Biochemist: What surface does this antibody Fv cover on its target, a gingipain propeptide domain-containing protein from Pseudomonadota?

Structural biologist: A patch of strands rich in charged side chains, together with an adjoining loop. All the structures and binding outcomes here come from computation, and none from an experiment.

Biochemist: The target sequence is: MNRLLAASALLLGLAHAPYCSAEDLQKHPDVLSVEVRANGANRFDFDVTISSPYDTPQRYADGFRVSGTDGRNYGERKLLHDHATEQPFTRDLYDVDIPAGIRAVRVQARDQQYGYGGKTVEVALPGR

The starting Fv is: VH: QITLKESGPTLVKPTQTLTLTCTVSGFSLTDYDVHWIRQPPGKALEWLGVIYVSGRSDYNAAFMSRLTITKDNSKNQVVLTMNNMDPVDTATYYCARKGGDYDGLGYWGQGTLVTVSS VL: DIQMTQSPSSLSASVGDRVTITCKASQDINGALAWYQQKPGKAPKLLIYDASRRHTGVPDRFSGSGYGTDFTFTISSLQPEDIATYFCQQHKTRTLTFGQGTKLEIK

Predicted complex (target, then binder):
């Protein structure tokens, strides 16, 4: 490409500059980390760290769930407000009953509008 | 609006059984655990126990031999039963719930003072 | 169980003073600490959660800090309406435990 056309290509490049596409916009919260503690009798307590920097009072991360890799749901927590000023944020979920023989679970967060999605964390269950 | 309200007797004789009811509004007992906490006059708060969404309960070990917490999801009621009351059990009894967005006890009932004396 | 030890047990200060209350956990609780205000005859009111996050509607003169076992609660400029007892509480484990409280009085 000629250097004299670089200015036109730059202007066309700015006209074709990468727009935030739907794929680039975050539609779901991301789970960043999970801490889990065993409490005996097949019960577990979770601390879940979530990133939803797009949060507003009208659209926010509104929950997370603990499930098996086959999609069986072992527990959920509802979130009732935006976290726009609290990013990332950590919330607990106590007394999750997970059957013997399950060695790991997956944690996934929920967007009020788009549902469950985003990055997940798989965590090994202590003592399993 | 989220509310919790304790109700029951305010005077109980030693050895009797205390029954307190926490009536909740603005949320479902299928979505949130409910805690019971008491406070003897002029003293620290004591956690008594919790009833989970599942209907299972856990108790402070100091009280577990005489404490039962149950609930009726359809009536929005959580019930605390404490057997063999003693004057040292004189306290204000609270029910409480965590905030939906926060891991502190964001919602408390007003409390009910229970006096145990002959 | 995790013991929570508050200090001091009581404290007198003047309006406008900076007030500091500490809370020590008997084992590591990360940042799982709440602070409550309790006025006579009333239920506790949540002020601070996760060691440092103000609950909705709490004035910015109230703050908290700490991680692990040592935590601090601060009122940057004491107001007359801040007369109360203040409690810390850990929420790291299912068995919740509270500090013994700090009674705050205005000189």
């Amino acid at each position: 490409m000629n250097r004299l056309l670089a200015a036109s290509a730059l202007l066309l490049g700015l006209a074709h500059a990468p727009y935030c596409s739907a794929e680039d916009l975050q539609k779901h919260p991301d789970v960043l980390s999970v801490e889990v503690r065993a409490n005996g009798a097949n019960r577990f307590d979770f601390d879940v760290t979530i990133s939803s920097p797009y949060d507003t009072p009208q659209r926010y991360a509104d929950g997370f769930r603990v499930s098996g890799t086959d999609g069986r749901n072992y527990g959920e927590r509802k979130l009732l407000h935006d976290h726009a000023t609290e990013q990332p944020f950590t919330r607990d979920l106590y007394d999750v009953d997970i059957p013997a023989g399950i060695r790991a679970v997956r944690v996934q967060a929920r967007d009020q509008q788009y549902g469950y999605g985003g990055k997940t964390v798989e965590v090994a269950l202590p003592g399993r | 609006q989220i509310t919790l309200k304790e109700s029951g007797p305010t005077l109980v004789k030693p050895t009797q059984t205390l029954t307190l009811t926490c009536t909740v509004s603005g949320f479902s007992l299928t979505d949130y655990d409910v805690h019971w906490i008491r406070q003897p006059p002029g003293k620290a708060l004591e956690w008594l126990g919790v009833i989970y969404v599942s209907g299972r309960s856990d108790y402070n070990a100091a009280f577990m031999s005489r404490l039962t917490i149950t609930k009726d999801n359809s009536k929005n009621q959580v019930v605390l039963t404490m057997n063999n009351m003693d004057p040292v059990d004189t306290a204000t009894y609270y029910c409480a719930r965590k905030g939906g967005d926060y891991d502190g006890l964001g919602y408390w009932g007003q409390g009910t003072l229970v006096t145990v004396s002959s | 169980d995790i013991q929570m030890t508050q200090s001091p047990s009581s404290l007198s200060a003047s309006v406008g003073d900076r007030v500091t209350i500490t809370c020590k956990a008997s084992q590591d609780i990360n940042g799982a600490l709440a602070w409550y205000q309790q006025k006579p005859g009333k239920a506790p009111k949540l002020l601070i959660y996760d060691a440092s996050r103000r609950h909705t509607g709490v004035p910015d003169r109230f703050s908290g800090s700490g991680y692990g076992t040592d935590f601090t609660f601060t009122i940057s400029s004491l107001q007359p309406e801040d007369i109360a007892t203040y409690f810390c509480q850990q929420h790291k484990t299912r068995t919740l435990t509270f500090g013994q409280g700090t009674k705050l009085e205005i000189k």

Numbering runs sequentially along each chain, without an antibody scheme, and each variant is compared with the best design so far, the reference. Does light-chain Arg94→Asn weaken or strengthen the association?

Structural biologist: It is predicted to weaken it. The swap puts a short, neutral amide in place of a long, positive side chain in CDR-L3. Neither this variant nor the starting Fv can be placed reliably on the target, so contacts offer no explanation.

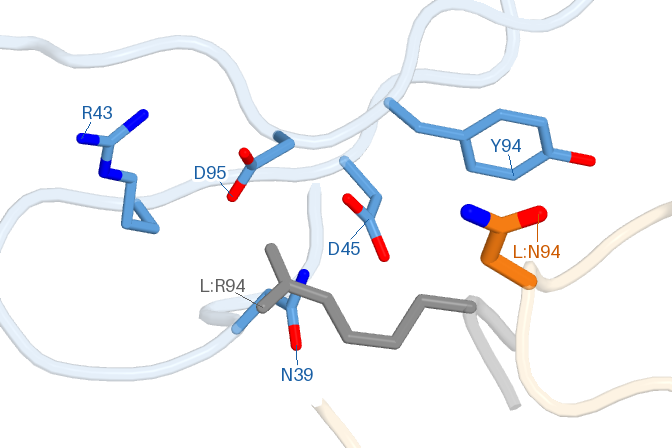
Light-chain Arg94→Asn near target Asn39, Asp45 and Asp95, with the old side chain gray, the new one orange and target residues blue. Throughout, dashed lines are the polar contacts of just the one model drawn; the description keeps to bonds found in a majority of the models.

Biochemist: Should heavy-chain Asp101→Trp be considered a downgrade from the reference?

Structural biologist: Yes, a predicted downgrade. A small acid in CDR-H3 becomes a bulky aromatic residue. Either the lost charge or the added size could matter, but the binding geometry is uncertain both before and after.

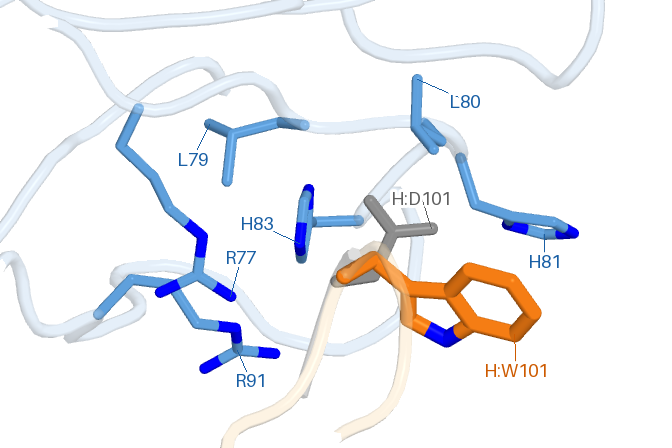
Heavy-chain Asp101→Trp with target Leu79, His81, His83 and Arg91.

Biochemist: After light-chain Arg53→Met, does binding go down?

Structural biologist: No, computed binding stays about level. Methionine removes a positive charge from CDR-L2 while keeping a long, flexible side chain. The Fv still has no well-defined placement, and the starting design remains the reference.

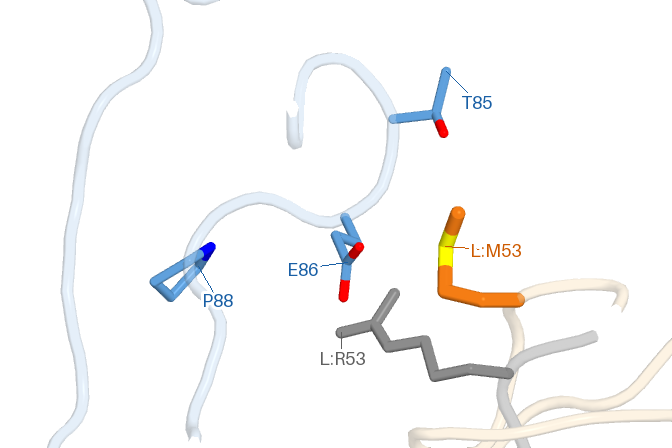
Light-chain Arg53→Met beside target Thr85, Glu86 and Pro88.

Biochemist: Could light-chain Arg53→Asn weaken the interaction?

Structural biologist: Unlikely; it is expected to strengthen it. The Fv now takes up a credible position, with the asparagine resting against Glu86 in the target loop and hydrogen-bonding to it. Since methionine makes little difference, I infer that the benefit comes from a short polar side chain more than from removing the charge. This variant becomes the reference.

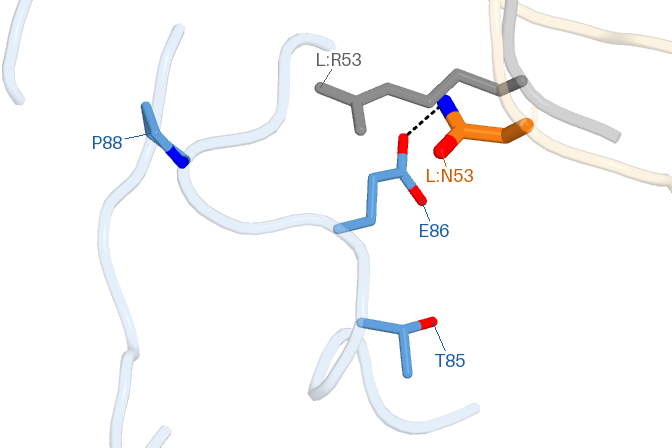
Light-chain Arg53→Asn beside target Thr85, Glu86 and Pro88.

Biochemist: True or false: heavy-chain Gly100→Asn changes binding very little.

Structural biologist: True, as modelled. This CDR-H3 glycine only grazes target Arg77, Lys78 and Leu80, whereas asparagine lies against Leu80. Next door, heavy-chain Asp101 gains contact with target Leu79, a hydrogen bond to His83 and a salt bridge with Arg91. The extra contacts bring no clear benefit, so the glycine stays.

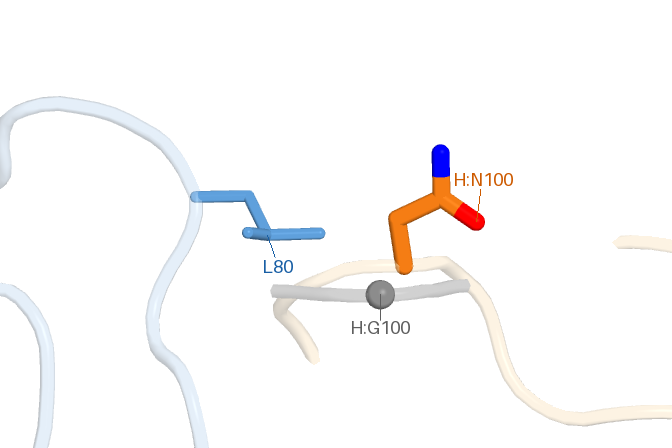
Heavy-chain Gly100→Asn next to target Leu80.

Biochemist: Does heavy-chain Tyr52→Asn strengthen or weaken the association?

Structural biologist: It weakens it greatly in the prediction. The tyrosine, in CDR-H2, leans on target Asp95, and with asparagine the complex loses its defined arrangement. A small amide probably cannot replace the broad packing surface of a ring.

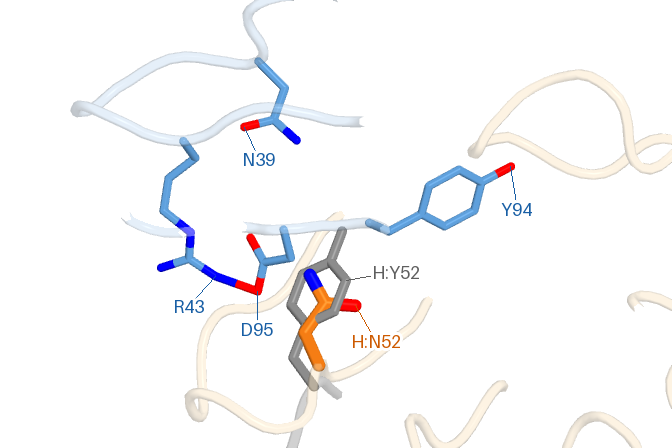
Heavy-chain Tyr52→Asn with target Asn39, Arg43, Tyr94 and Asp95.

Biochemist: Is heavy-chain Gly99→Arg together with heavy-chain Asp103→Ser a downgrade?

Structural biologist: Yes, a large computed downgrade. Both sit in CDR-H3. In the reference, Gly99 just brushes target Arg77, while Asp103 forms a salt bridge with it. That aspartate also fits against target Arg91 and Asp92 and hydrogen-bonds to the Asp92 backbone, despite their shared negative charge. The variant has no dependable placement. Removing an acid and adding a base near target arginines looks electrostatically unfavorable, but I cannot divide the blame between the swaps.

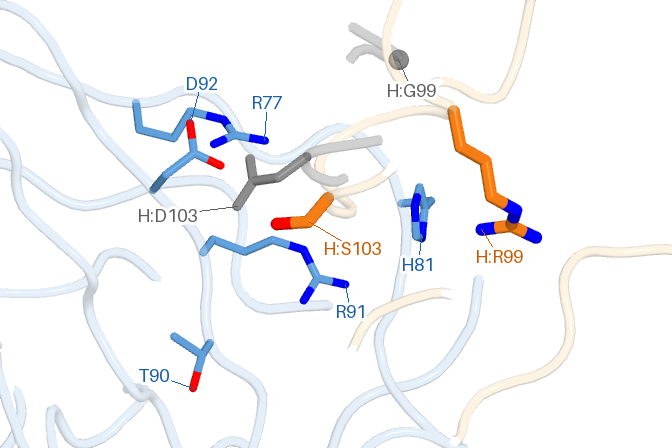
Heavy-chain Gly99→Arg and Asp103→Ser with target Arg77, Arg91 and Asp92.

Biochemist: With light-chain Arg94→Leu, does binding fall?

Structural biologist: Yes, predicted binding falls. In the reference, the arginine lies along target Asn39 and hydrogen-bonds to it. Leucine's side chain cannot make that bond, and the position of the Fv becomes uncertain. A hydrocarbon seems poorly suited to this polar stretch of strand.

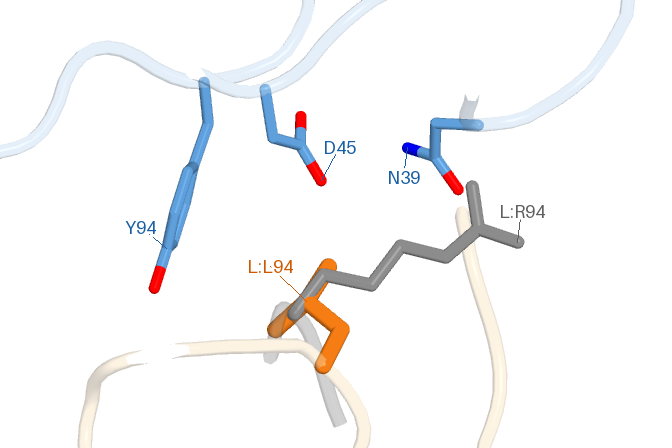
Light-chain Arg94→Leu near target Asn39, Asp45 and Tyr94.

Biochemist: Could light-chain Arg94→Tyr weaken the interaction?

Structural biologist: Yes, it is expected to weaken it sharply. The arginine that bonds to target Asn39 is again gone, and no convincing complex emerges. Tyrosine and asparagine can both form hydrogen bonds, yet both lose ground, as leucine does. That suggests the position needs arginine's charge, its reach or both.

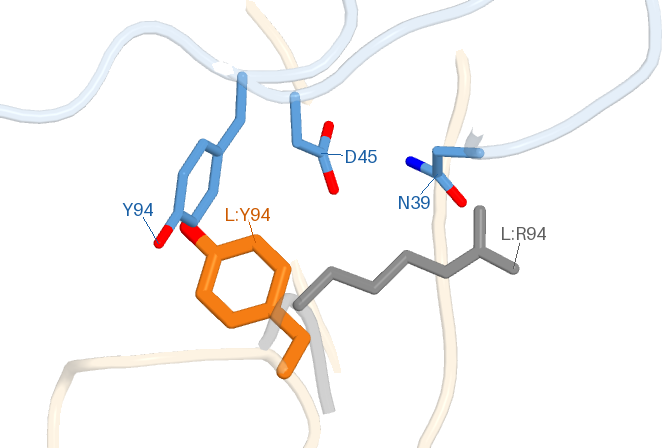
Light-chain Arg94→Tyr near target Asn39, Asp45 and Tyr94.

Biochemist: True or false: heavy-chain Tyr52→Arg plus heavy-chain Gly100→Tyr leaves binding much the same.

Structural biologist: False; modelled binding deteriorates badly. The pair removes the ring resting on target Asp95 and adds one where glycine skims target Arg77, Lys78 and Leu80. Arginine might seem a natural partner for an aspartate, but the variant cannot be positioned with confidence. Lost packing in CDR-H2 or crowding in CDR-H3 could each be responsible.

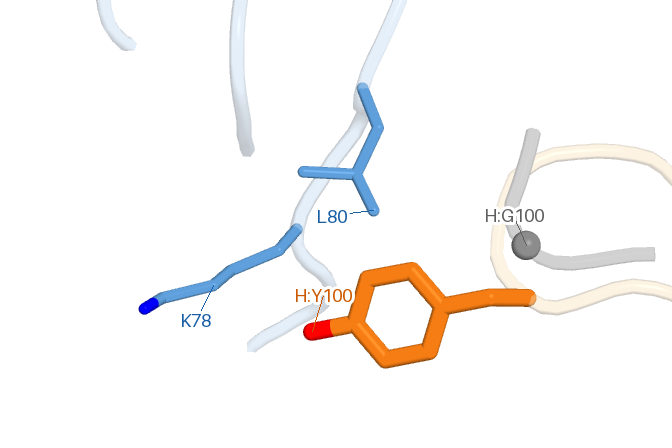
Heavy-chain Gly100→Tyr beside target Lys78 and Leu80.

Biochemist: Does heavy-chain Tyr52→Phe weaken or strengthen the association?

Structural biologist: It is predicted to strengthen it. The ring still meets target Asp95, now without its hydroxyl, and the contact changes lie elsewhere. Light-chain Lys92 gains a salt bridge with target Asp47, and light-chain Arg94 gains one with target Asp95 while giving up its hydrogen bond to Asn39. Heavy-chain Asp58 no longer holds its negative charge near target Asp95, though heavy-chain Asp101 loses a hydrogen bond to the backbone of target Leu80. My reading is that phenylalanine preserves the packing while allowing better charge pairing around it. The swap is carried forward.

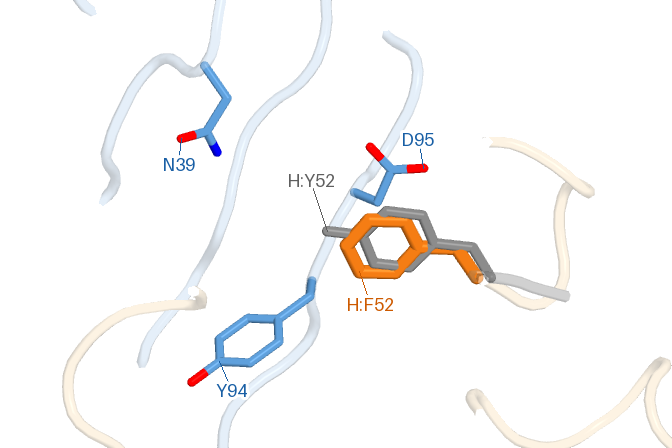
Heavy-chain Tyr52→Phe with target Asn39, Tyr94 and Asp95.

Biochemist: Would you count light-chain Thr93→Phe as a downgrade?

Structural biologist: No, as a predicted upgrade. This CDR-L3 threonine hardly reaches target Tyr94, whereas phenylalanine settles against target Arg37. An aromatic face can pair well with arginine's flat, positive end, which may outweigh the loss of the salt bridge between light-chain Lys92 and target Asp47. This is the new reference.

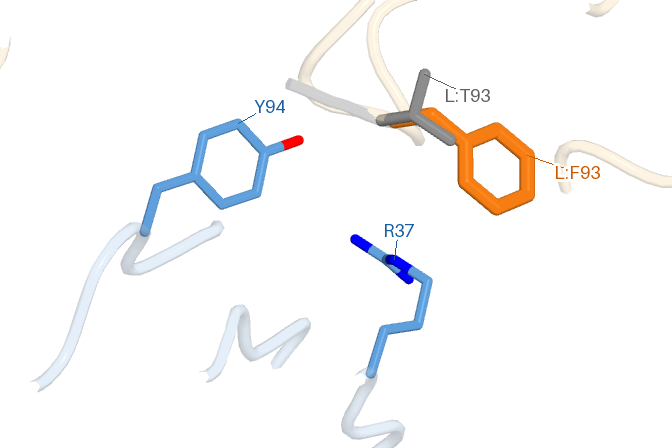
Light-chain Thr93→Phe with target Arg37 and Tyr94.

Biochemist: After heavy-chain Gly100→Val and light-chain Asn30→Met, does binding drop?

Structural biologist: Yes, computed binding drops steeply. Valine contacts target Leu80 and makes a backbone hydrogen bond to Arg77, more than glycine offers. In CDR-L1, however, asparagine's hydrogen bond to target Glu35 gives way to methionine's glancing contacts with Glu35, Thr49 and Thr90. Light-chain Tyr49 also stops packing against target Glu86. Those losses are plausible causes, but neither swap appears alone, so valine may contribute too.

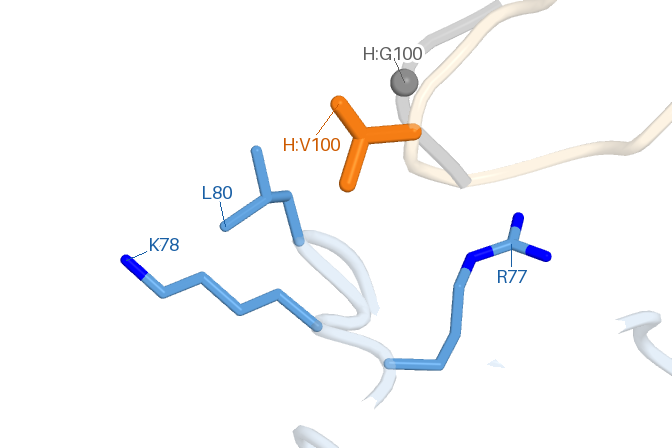
Heavy-chain Gly100→Val beside target Arg77, Lys78 and Leu80.

Biochemist: Could heavy-chain Phe52→Tyr with heavy-chain Asp103→Asn weaken the interaction?

Structural biologist: Yes, a large weakening is expected. Tyrosine keeps the contact with target Asp95. Asparagine hydrogen-bonds to the backbone of target Thr90, but lacks aspartate's salt bridge to Arg77 and its contacts with Arg91 and Asp92. Heavy-chain Tyr102 gains packing against target His81, while light-chain Arg94 loses its packing against target Tyr94. The missing charge probably matters, although the pair also undoes a favorable swap at heavy-chain position 52.

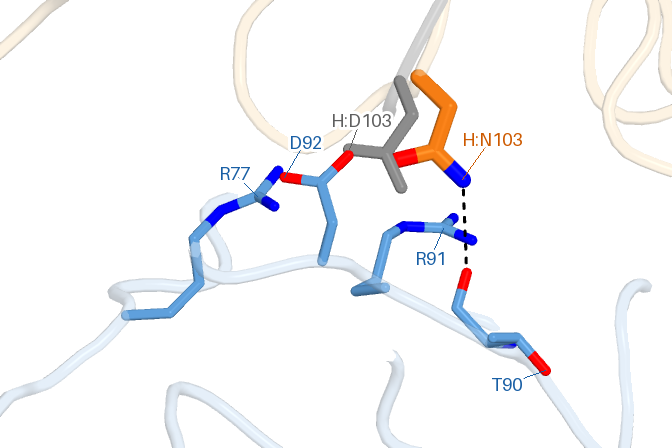
Heavy-chain Asp103→Asn with target Arg77, Thr90, Arg91 and Asp92.

Biochemist: True or false: heavy-chain Gly100→Asp with heavy-chain Tyr102→Leu changes binding very little.

Structural biologist: False; predicted binding improves greatly. Where glycine makes only faint contact, aspartate uses its backbone to hydrogen-bond to target His81. Leucine gives up tyrosine's backbone hydrogen bond to target Arg77 and only lightly touches Arg77 and Arg91. Elsewhere, heavy-chain Asp101 gains a hydrogen bond to target His83 and heavy-chain Phe52 meets target Tyr94, although heavy-chain Lys98 comes close to the similarly charged target Arg77. Perhaps a more acidic, reshaped CDR-H3 sits better on this basic region. The credit belongs to the pair, and both swaps enter the reference.

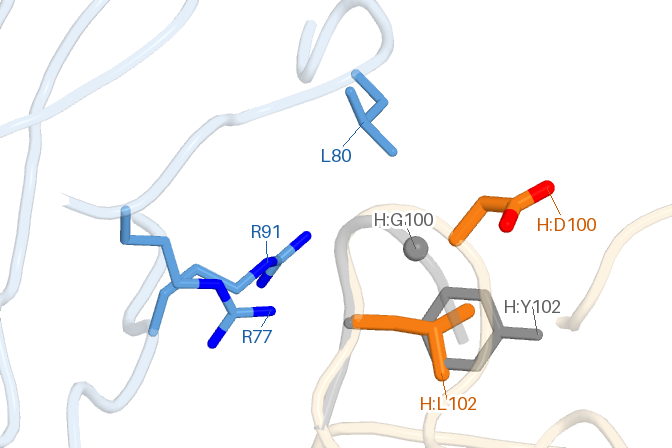
Heavy-chain Gly100→Asp and Tyr102→Leu with target Arg77, Leu80 and Arg91.

Biochemist: Does heavy-chain Lys98→Val weaken or strengthen the association?

Structural biologist: It weakens the modelled association severely. This lysine at the base of CDR-H3 lies near target Arg77, but it also forms a salt bridge with target Asp92. Valine makes no consistent contact with the target. The bridge appears to be worth more than any relief from repulsion, so lysine stays.

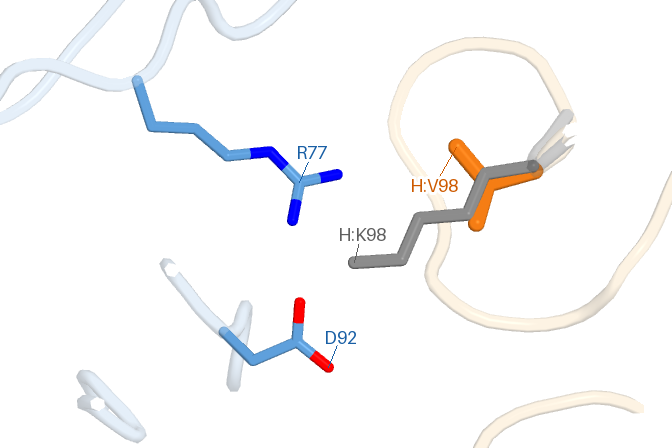
Heavy-chain Lys98→Val near target Arg77 and Asp92.

Biochemist: Which design ranks highest overall?

Structural biologist: The one combining heavy-chain Tyr52→Phe, Gly100→Asp and Tyr102→Leu with light-chain Arg53→Asn and Thr93→Phe. It is predicted to bind far better than the start, through a confidently modelled interface.

Its sequence is: VH: QITLKESGPTLVKPTQTLTLTCTVSGFSLTDYDVHWIRQPPGKALEWLGVIFVSGRSDYNAAFMSRLTITKDNSKNQVVLTMNNMDPVDTATYYCARKGDDLDGLGYWGQGTLVTVSS VL: DIQMTQSPSSLSASVGDRVTITCKASQDINGALAWYQQKPGKAPKLLIYDASNRHTGVPDRFSGSGYGTDFTFTISSLQPEDIATYFCQQHKFRTLTFGQGTKLEIK

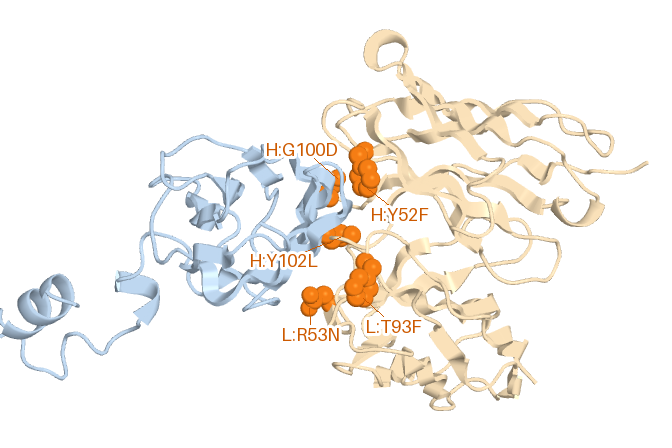
The whole final complex, with the target pale blue, the Fv pale orange and the side chains that differ from the start as orange spheres.

Biochemist: So what does this target want from a binder?

Structural biologist: The predictions favor charges matched to each part of the surface. Around target Arg77 and Arg91, that means an acidic CDR-H3. Heavy-chain Asp103 pairs with the first arginine, and heavy-chain Asp101 pairs with the second while hydrogen-bonding to the target loop at Leu80, His81 and His83. Heavy-chain Asp100 and Leu102 are favored as a combination.

The target's acids take long, positive side chains. Heavy-chain Lys98 meets target Asp92, heavy-chain Arg56 meets target Asp95, light-chain Lys92 meets target Glu35, and light-chain Arg94 bridges target Asp45 and Asp95.

For packing, the predictions favor phenylalanine at heavy-chain 52, against target Tyr94 and Asp95, and at light-chain 93, against target Arg37. Neutral hydrogen-bond donors complete the interface, with light-chain Asn53 and Tyr49 at target Glu86 and light-chain Asn30 at target Glu35.

The changes to avoid, on this computed evidence, are replacing light-chain Arg94 or heavy-chain Lys98 with uncharged residues, removing the ring at heavy-chain 52, and putting a bulky aromatic at heavy-chain 101. Neutralizing heavy-chain Asp103 or making light-chain Asn30 hydrophobic also looks risky, though those warnings rest only on paired swaps.